Binder mutations against a Clostridia polymerase beta nucleotidyltransferase domain-containing protein

A tyrosine on one of the target's helices sits at the heart of this site, among other aromatic rings, a leucine and several charged side chains. Facing it is a 72-residue minibinder. All structures here are predicted, and the verdicts on binding are computed from their interfaces rather than measured.

Target sequence: MKKVDDLRGIKTAITDNKRFIKKHKIELLVVIGSFGTDKFLHGESDIDIAFLTEVPIKEDQMLGFLNELSSIIKYSKLDLIDLHYASGLLKFEVATKGRLLYEKTQGLLERYRLYCYRYYYDTKKFRVMRQEYFENKLGELMNGQG

Starting binder sequence: NYMKIELKKKDYTFSLVLEEDEDGNVKEFALVFEDPDEPFLVAYEKPTEPMTLEEVLAAAREIIAKVVAELQ

Predicted structure:
């Protein structure tokens, strides 16, 4: 069995399969986790793939989607992440650590990254403001007057 | 037009991700510290006054200088 050992081979396999891309209306495929690093154990490690399609893939169609993608990249241990449903923290991980497998239009991954960073900024801004308020209030109490 | 620009100072790497409109003005940008273990968002802006790519790069480099100084 061929060893899956670089990102370029997977990108080519996916891009060459235009029927698969069109069938599922795939917009974005991004790999995260250990794949492509020296921590990846071929045959033992999962390949974590985040995906975005025009319409979320239904639960009863997910196994078929996984099996098709697994066949294309020739690796059976895939973990799929639907970016439509991913939490804000998972979106941020994908944006920062993700490496491109496929994008429907040039620059789509960067557009997605900006979306993730905007989302994170909006939620972080409130968390930081609240924390700073409590830290300042605690400092005032400890100093008596400041 | 969406792009990512890698910026380095000393041993630290940052990513500037942005959208540039047809007039060359940056509509939105994010600056991320690319720590291998815990990357974090350093700055995010939607400029209300027009900024060129060069102006955004200059601003990013000033922020990077301050962040790197704090990390030392």
């Amino acid at each position: 069995m061929k060893k899956v050992d670089d990102l370029r081979g997977i990108k080519t396999a996916i891009t060459d399969n235009k029927r698969f891309i069109k069938k599922h209306k795939i917009e974005l495929l991004v790999v995260i986790g250990s794949f492509g690093t020296d921590k990846f154990l071929h045959g033992e490690s999962d390949i974590d793939i985040a995906f975005l399609t025009e319409v979320p893939i239904k639960e009863d169609q997910m196994l078929g989607f996984l099996n098709e993608l697994s066949s294309i990249i020739k690796y059976s241990k895939l973990d799929l992440i639907d970016l439509h449903y991913a939490s804000g923290l998972l979106k941020f991980e994908v944006a920062t650590k993700g490496r491109l497998l496929y994008e429907k239009t040039q620059g789509l991954l960067e557009r997605y990254r900006l979306y993730c960073y905007r989302y994170y900024y909006d939620t972080k801004k409130f968390r930081v403001m609240r924390q700073e308020y409590f830290e300042n209030k605690l400092g005032e109490l400890m100093n008596g007057q400041g | 037009n969406y792009m990512k620009i890698e910026l380095k100072k000393k041993d630290y790497t940052f990513s500037l991700v942005l959208e540039e409109d047809e007039d060359g003005n940056v509509k939105e940008f994010a600056l991320v510290f690319e720590d291998p273990d815990e990357p974090f968002l350093v700055a995010y802006e939607k400029p209300t006054e027009p900024m060129t790519l060069e102006e955004v790069l200059a601003a990013a480099r000033e922020i990077i200088a301050k962040v790197v100084a704090e990390l030392q």

That tyrosine is Tyr117, and the starting binder meets it with Val17, Ala30, Val32 and Leu41, spread across its strands. Each trial mutates the baseline, the best design so far, which at first is the starting binder. Mutations always refer to the binder.

1. Does Tyr2Phe + Lys4Ser + Val17Thr + Phe33Tyr make the binder stick better? Yes, predicted binding improves, and this becomes the baseline. On the first strand, Lys4 lay against target Glu110 but close to the like-charged Arg113; serine only grazes them, plausibly easing repulsion. Phe2 keeps target Glu110, Arg111 and Leu114 while losing Gly107. Thr17 keeps Glu110 and Leu114 but gives up Arg113 and Tyr117, and position 33 makes no lasting contact. No single mutation can be credited.

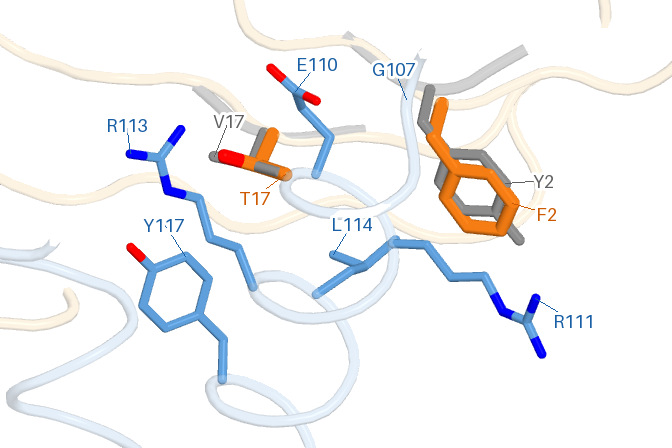
Tyr2Phe and Val17Thr near target Glu110, Arg111, Arg113, Leu114 and Tyr117, with old side chains gray, new ones orange and target residues blue. Only one of the repeated predictions is pictured each time, with dashes for its possible hydrogen bonds; the text goes by what most predictions agree on, which may be fewer bonds.

2. Is Val32Met + Leu41Phe + Tyr44Phe harmful or helpful to the complex? Very harmful, the prediction says, and no reliable placement emerges. In the baseline, Val32 rests on target Tyr117, Leu41 nestles among Phe92, Tyr117, Tyr120 and Tyr121, and Tyr44 lies against Arg118 and Tyr121. The replacements are all hydrophobic, so added bulk or the missing hydroxyl may be responsible.

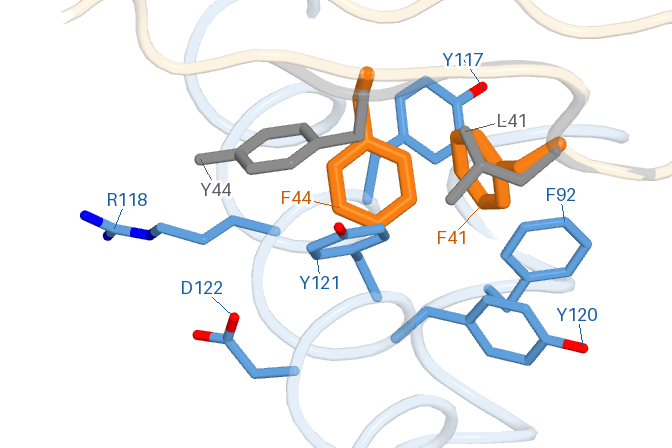
Leu41Phe and Tyr44Phe overlaid on the baseline pose, beside target Phe92, Tyr117, Arg118 and Tyr121.

3. What is the effect of Phe2Tyr + Ala30Lys + Val32Asn + Glu34Lys on binding? Strongly negative in the model, which cannot settle on a complex. Ala30 and Val32, on the third strand, offered nonpolar surface to target Tyr117; a long charged chain and a polar amide probably suit that ring poorly. Tyr2 was already accommodated in the starting design, and Glu34 only brushed target Thr96.

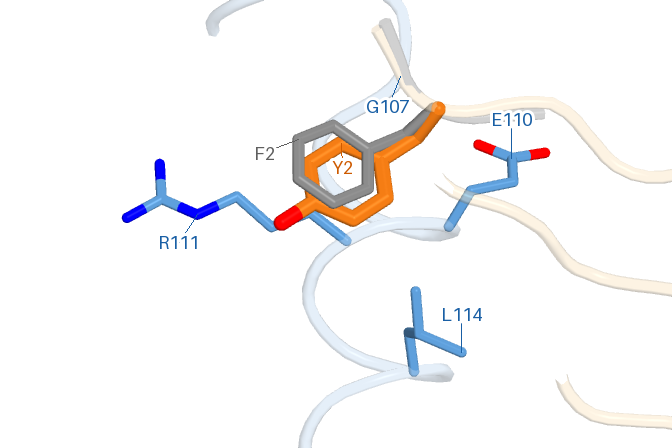
Phe2Tyr overlaid on the baseline pose, beside target Gly107, Glu110, Arg111 and Leu114.

4. Is Glu28Arg + Phe29Leu + Ala30Gln a favourable change? No, it is predicted to be highly unfavourable, and the binder's position becomes uncertain. Glu28 lay against target Leu114 and formed a salt bridge with Arg118, so arginine would turn attraction into repulsion. Glutamine may also crowd target Tyr117. Phe29 had little contact to lose.

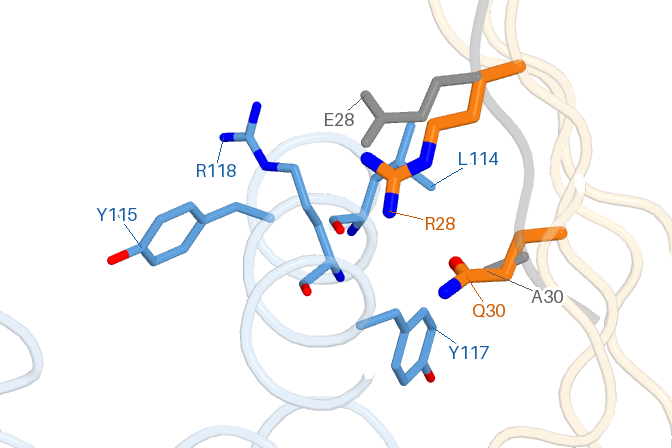
Glu28Arg and Ala30Gln overlaid on the baseline pose, near target Leu114, Tyr117 and Arg118.

5. Does Glu28Tyr + Val32Gly + Tyr44Asp strengthen binding? No, computed binding is far worse, with no dependable arrangement of the chains. Tyr28 cannot make the salt bridge to target Arg118, and glycine removes the side chain that met Tyr117. Asp44 might attract Arg118, but it lacks the ring that covered both that residue and Tyr121.

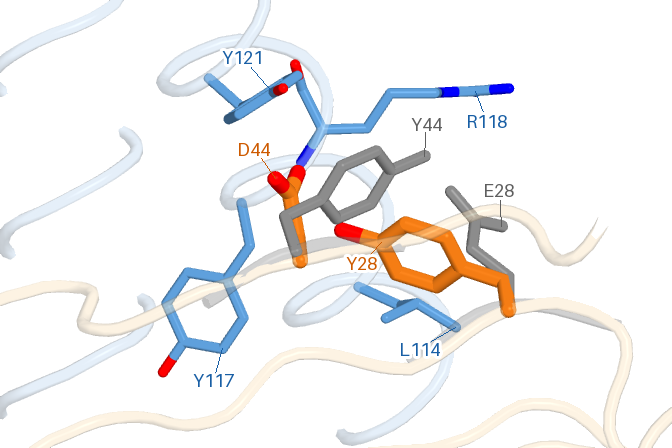
Tyr44Asp and Glu28Tyr overlaid on the baseline pose, near target Leu114, Arg118 and Tyr121.

6. Does Glu34Leu + Phe40Trp + Tyr44His help or harm the complex? It is predicted to do considerable harm. Phe40 only skimmed target Phe92, whereas Trp40 reaches Arg130 and Phe134; binder Ser4 also gains a hydrogen bond to Arg113. Leu34 hardly meets target Thr96, as before. His44 keeps Arg118, but both it and binder Leu41 lose target Tyr121. The new contacts apparently fail to compensate for weaker coverage of that ring.

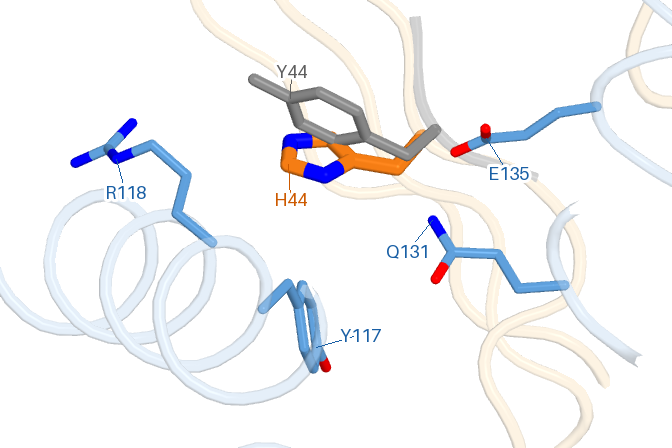
Tyr44His with the old binder laid onto the new pose, showing target Tyr117, Arg118, Gln131 and Glu135.

7. What does Ser4Ala + Glu19Leu + Leu41Glu do to predicted binding? Negative, and severely so: the model offers no trustworthy complex. Ser4 and Glu19 were marginal to the interface. Leu41, on the fourth strand, filled the target's aromatic cluster, and the likely cost is burying a carboxylate there without a charged partner.

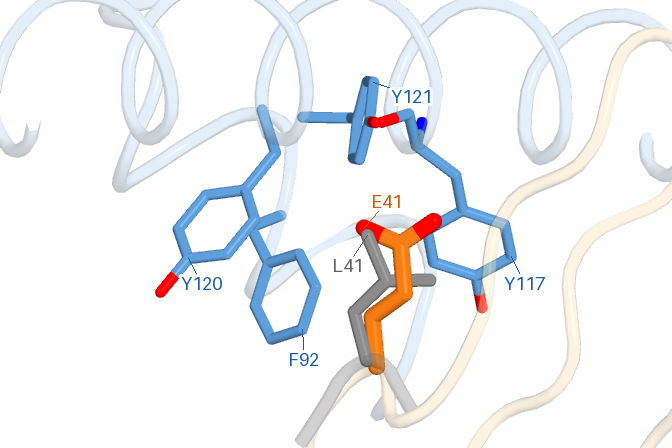
Leu41Glu overlaid on the baseline pose, among target Phe92, Tyr117, Tyr120 and Tyr121.

8. Would Phe2Met + Val32Leu + Leu41Phe + Lys46Leu favour binding? No, the computed result is much poorer, and the docking is unresolved. Leu46 removes a positive charge near target Arg118, which might seem useful. However, Met2 gives up the ring against target Arg111 and Leu114, and positions 32 and 41 both grow beside Tyr117. As in trial 2, crowding is a reasonable suspect.

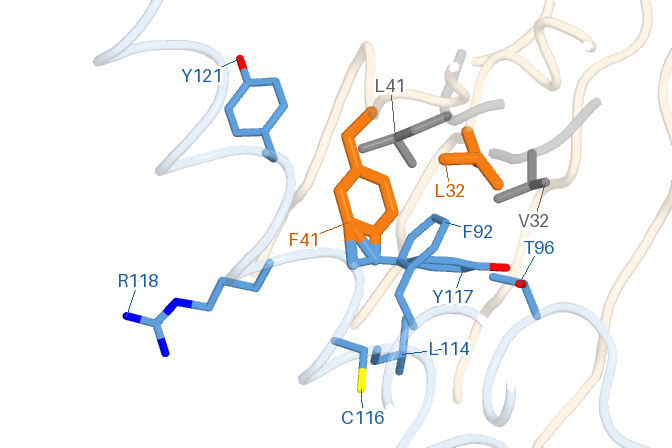
Leu41Phe and Val32Leu near target Phe92, Thr96, Tyr117 and Tyr121.

9. Does the binder hold on better with Ser4Leu + Phe29Leu + Lys46Ala? No, predicted binding is worse, and the binder shifts on the target. Leu4 now leans on target Arg113, Leu29 still just grazes Leu114, and Ala46 removes the like charge near Arg118 without making a contact. These changes look benign and do not explain the loss.

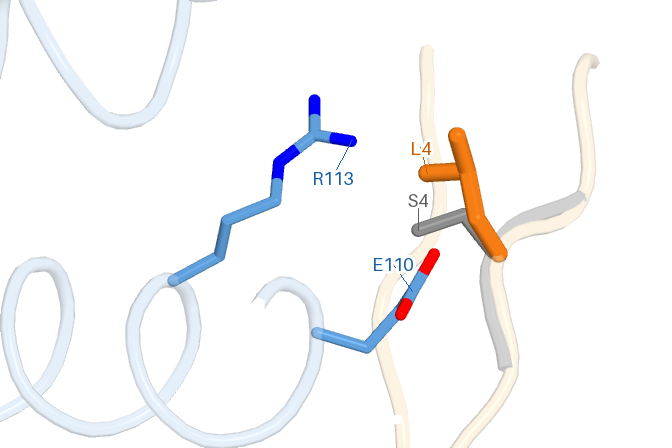
Ser4Leu with the old binder laid onto the new pose, beside target Glu110 and Arg113.

10. Is Phe29Ala + Phe40Ile + Leu41Val + Tyr44His helpful or harmful? Markedly harmful in the model, again with a shifted pose. Val41 retains leucine's aromatic partners, and His44 still meets target Arg118 and Tyr121. Ala29 stays marginal, while Ile40 loses a faint touch on target Phe92. Smaller side chains may reach the same neighbours yet fill the space less well, though the contacts alone do not show this.

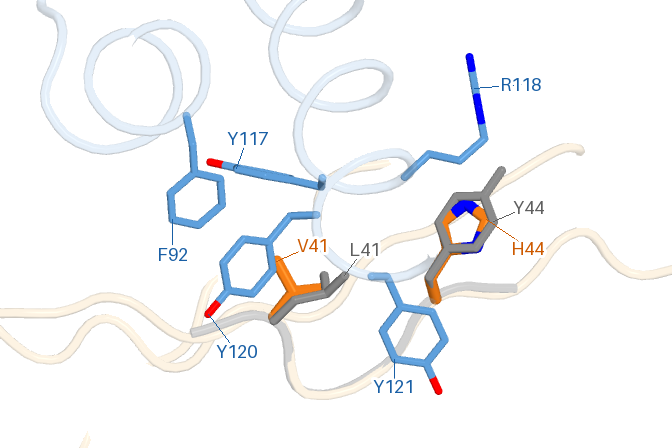
Leu41Val and Tyr44His with the old binder laid onto the new pose, near target Phe92, Tyr117, Arg118 and Tyr121.

11. How does Phe2Tyr + Ala30Val + Pro39Arg + Leu41Gln affect binding? Very negatively, by prediction, leaving no credible pose. Pro39, in a loop, rested against target Thr96 and Lys97; arginine would add flexibility and a like charge beside that lysine. Gln41 brings a polar amide to the aromatic cluster, and Val30 adds bulk at target Tyr117. Any of these could outweigh the modest change at position 2.

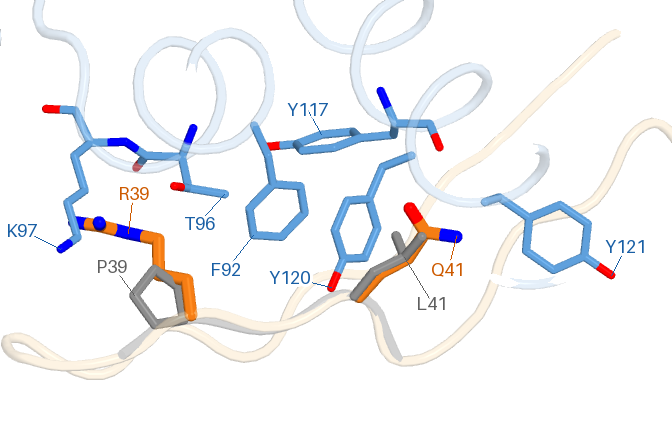
Pro39Arg and Leu41Gln overlaid on the baseline pose, near target Phe92, Thr96, Lys97 and Tyr117.

12. Is Phe2Tyr + Glu20Gln + Phe29Tyr + Lys46Glu favourable? It is predicted to be about neutral, so the baseline stays. Tyr2 regains target Gly107, and Glu46 replaces the like-charge pairing with a salt bridge to Arg118. Gln20 remains off the interface and Tyr29 at its fringe. An exposed salt bridge may be worth little because water competes for both charges, or the mutations may offset one another.

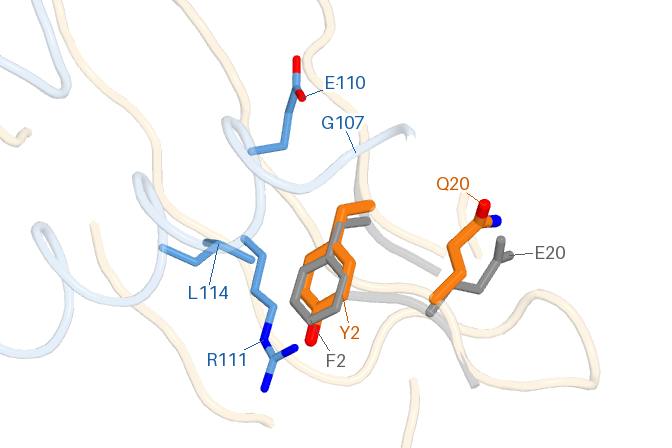
Phe2Tyr and Glu20Gln, shown with target Gly107, Glu110, Arg111 and Leu114.

13. Does Met3Asn + Ala30Leu + Tyr44Leu improve the binder's grip? No, expected binding falls sharply, and the binder cannot be placed with assurance. Met3 scarcely reached target Glu110. Leucine may be too large for alanine's place against target Tyr117, while at position 44 it lacks the flat face that met Arg118 and Tyr121.

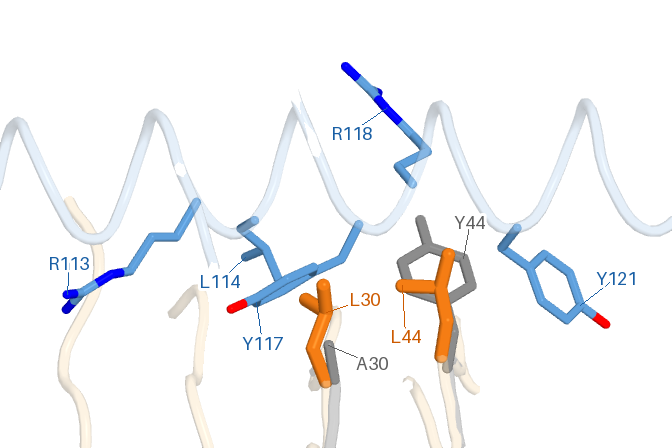
Tyr44Leu and Ala30Leu overlaid on the baseline pose, near target Tyr117, Arg118 and Tyr121.

14. Is the complex helped or harmed by Leu18Arg + Glu28Lys + Phe40Tyr? Greatly harmed, according to a prediction that yields no firm geometry. Lys28 reverses the charge that paired with target Arg118, echoing trial 4. Leu18 and Phe40 made only glancing contact with target Leu114 and Phe92 respectively, but replacing them could disturb the binder's own fold.

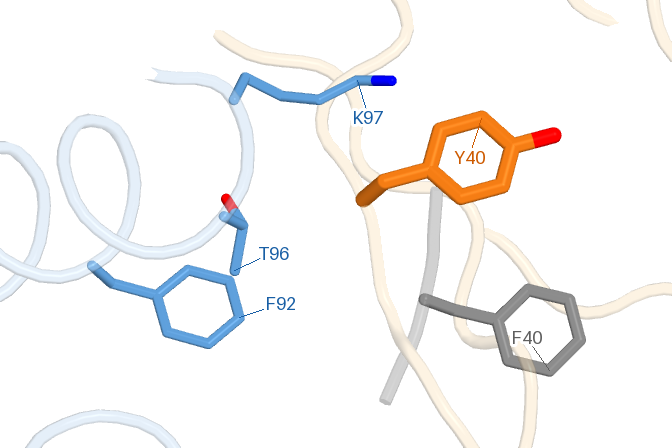
Phe40Tyr near target Phe92, Thr96 and Lys97.

15. What effect does Phe2Tyr + Leu57Lys + Ile63His have on binding? A positive one in the model, and all three mutations enter the baseline. Tyr2 meets the same target residues as phenylalanine: Glu110, Arg111 and Leu114. Positions 57 and 63 lie on the binder's helix, with no lasting target contact before or after. The contacts do not explain the gain, and an indirect effect through the fold is only a possibility.

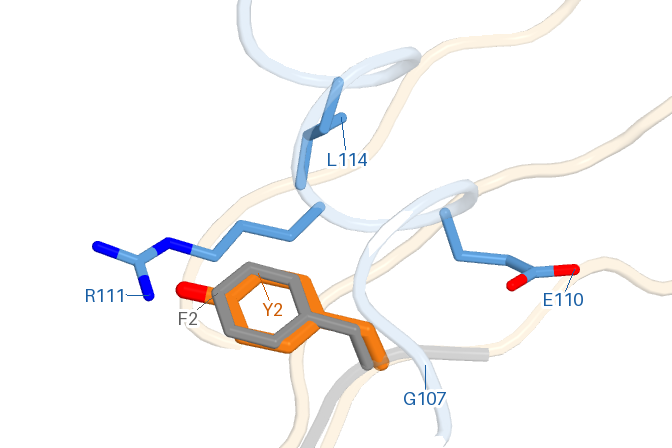
Phe2Tyr beside target Gly107, Glu110, Arg111 and Leu114.

16. Does Ala30Pro + Leu41Tyr + Tyr44His count as favourable? No, it is computed to be very unfavourable, with no well-defined complex. Proline removes a backbone hydrogen-bond donor and may distort the strand facing target Tyr117. Tyr41 could overfill the aromatic cluster, and His44 offers Arg118 and Tyr121 a smaller ring.

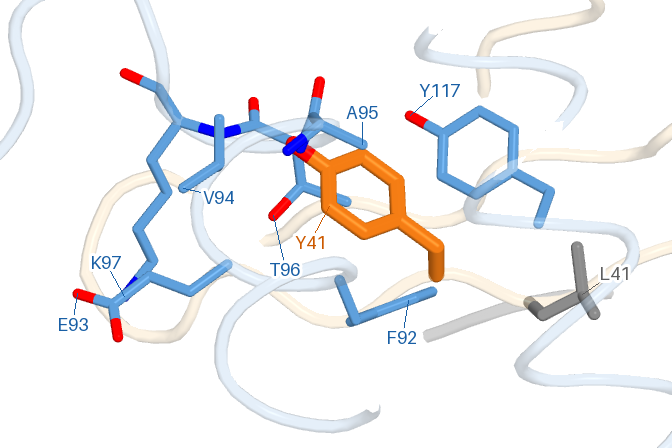
Leu41Tyr overlaid on the baseline pose, near target Phe92, Thr96, Lys97 and Tyr117.

17. Does Thr17Asn + Glu28Asp + Phe29Glu + Ala30Phe tighten binding? No, predicted binding is much weaker, and the pose is in doubt. Asp28 keeps the charge but may fall short of target Arg118, while Phe30 probably crowds Tyr117. Asn17 loses the branched shape that met target Glu110 and Leu114, and Glu29 puts a charge in place of a ring that may support the fold.

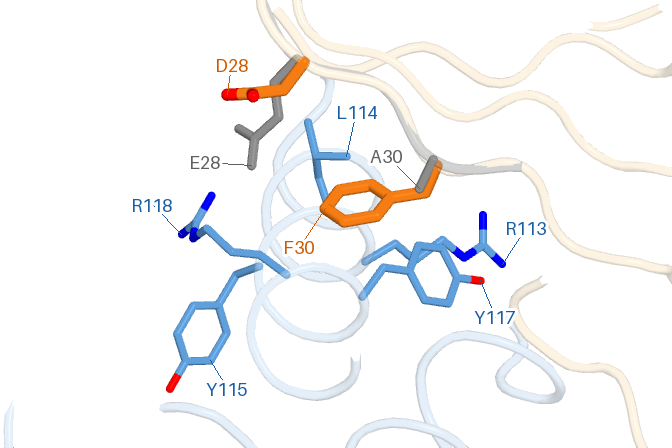
Glu28Asp and Ala30Phe overlaid on the baseline pose, near target Leu114, Tyr117 and Arg118.

18. Is Ser4Glu + Val32Met + Pro36Ala + Phe40Met harmful or helpful? Seriously harmful, by the model's estimate, and no convincing pose is found. Glu4 could attract target Arg113 but repel Glu110. Pro36 and Phe40 made only light contact, though they may shape the nearby loop. Methionine again replaces the compact valine against target Tyr117, suggesting, without isolating, a poor fit there.

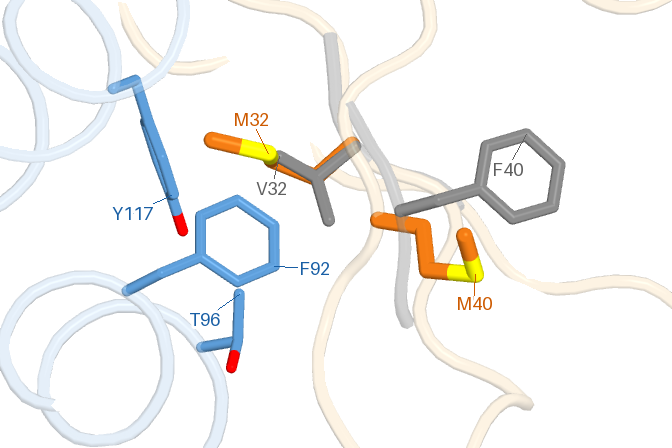
Val32Met and Phe40Met overlaid on the baseline pose, near target Phe92, Thr96 and Tyr117.

The best design comes from trial 15. It carries Lys4Ser + Val17Thr + Phe33Tyr + Leu57Lys + Ile63His, with position 2 back to tyrosine. Its predicted binding is far better than the starting binder's, and its interface is modelled with confidence.

Final binder sequence: NYMSIELKKKDYTFSLTLEEDEDGNVKEFALVYEDPDEPFLVAYEKPTEPMTLEEVKAAAREHIAKVVAELQ

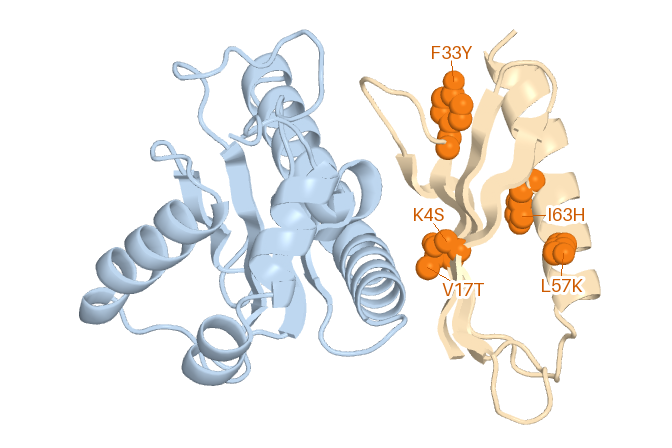
The final complex, with the target pale blue, the binder pale orange and side chains that differ from the start as orange spheres.

The predictions favour a close, mostly nonpolar fit around target Tyr117: small Ala30 and compact Val32 against the ring, Leu41 among Phe92, Tyr117, Tyr120 and Tyr121, and Tyr44 across Arg118 and Tyr121. They also favour keeping Glu28 for its salt bridge to Arg118. Every variant altering one of these positions fares far worse, although each carries other mutations, so individual requirements remain inferences.

At the edges, the better designs have tyrosine or phenylalanine at position 2 against target Arg111 and Leu114, with small, polar Ser4 and Thr17 near Glu110. They retain Pro39 against Thr96 and Lys97, and the backbone hydrogen bond from Asp37 to Lys97. The predictions argue against extra bulk or polarity at positions 30, 32 and 41, positive charge at 28, replacing Phe40, and trading coverage of the aromatic cluster for new contacts farther out.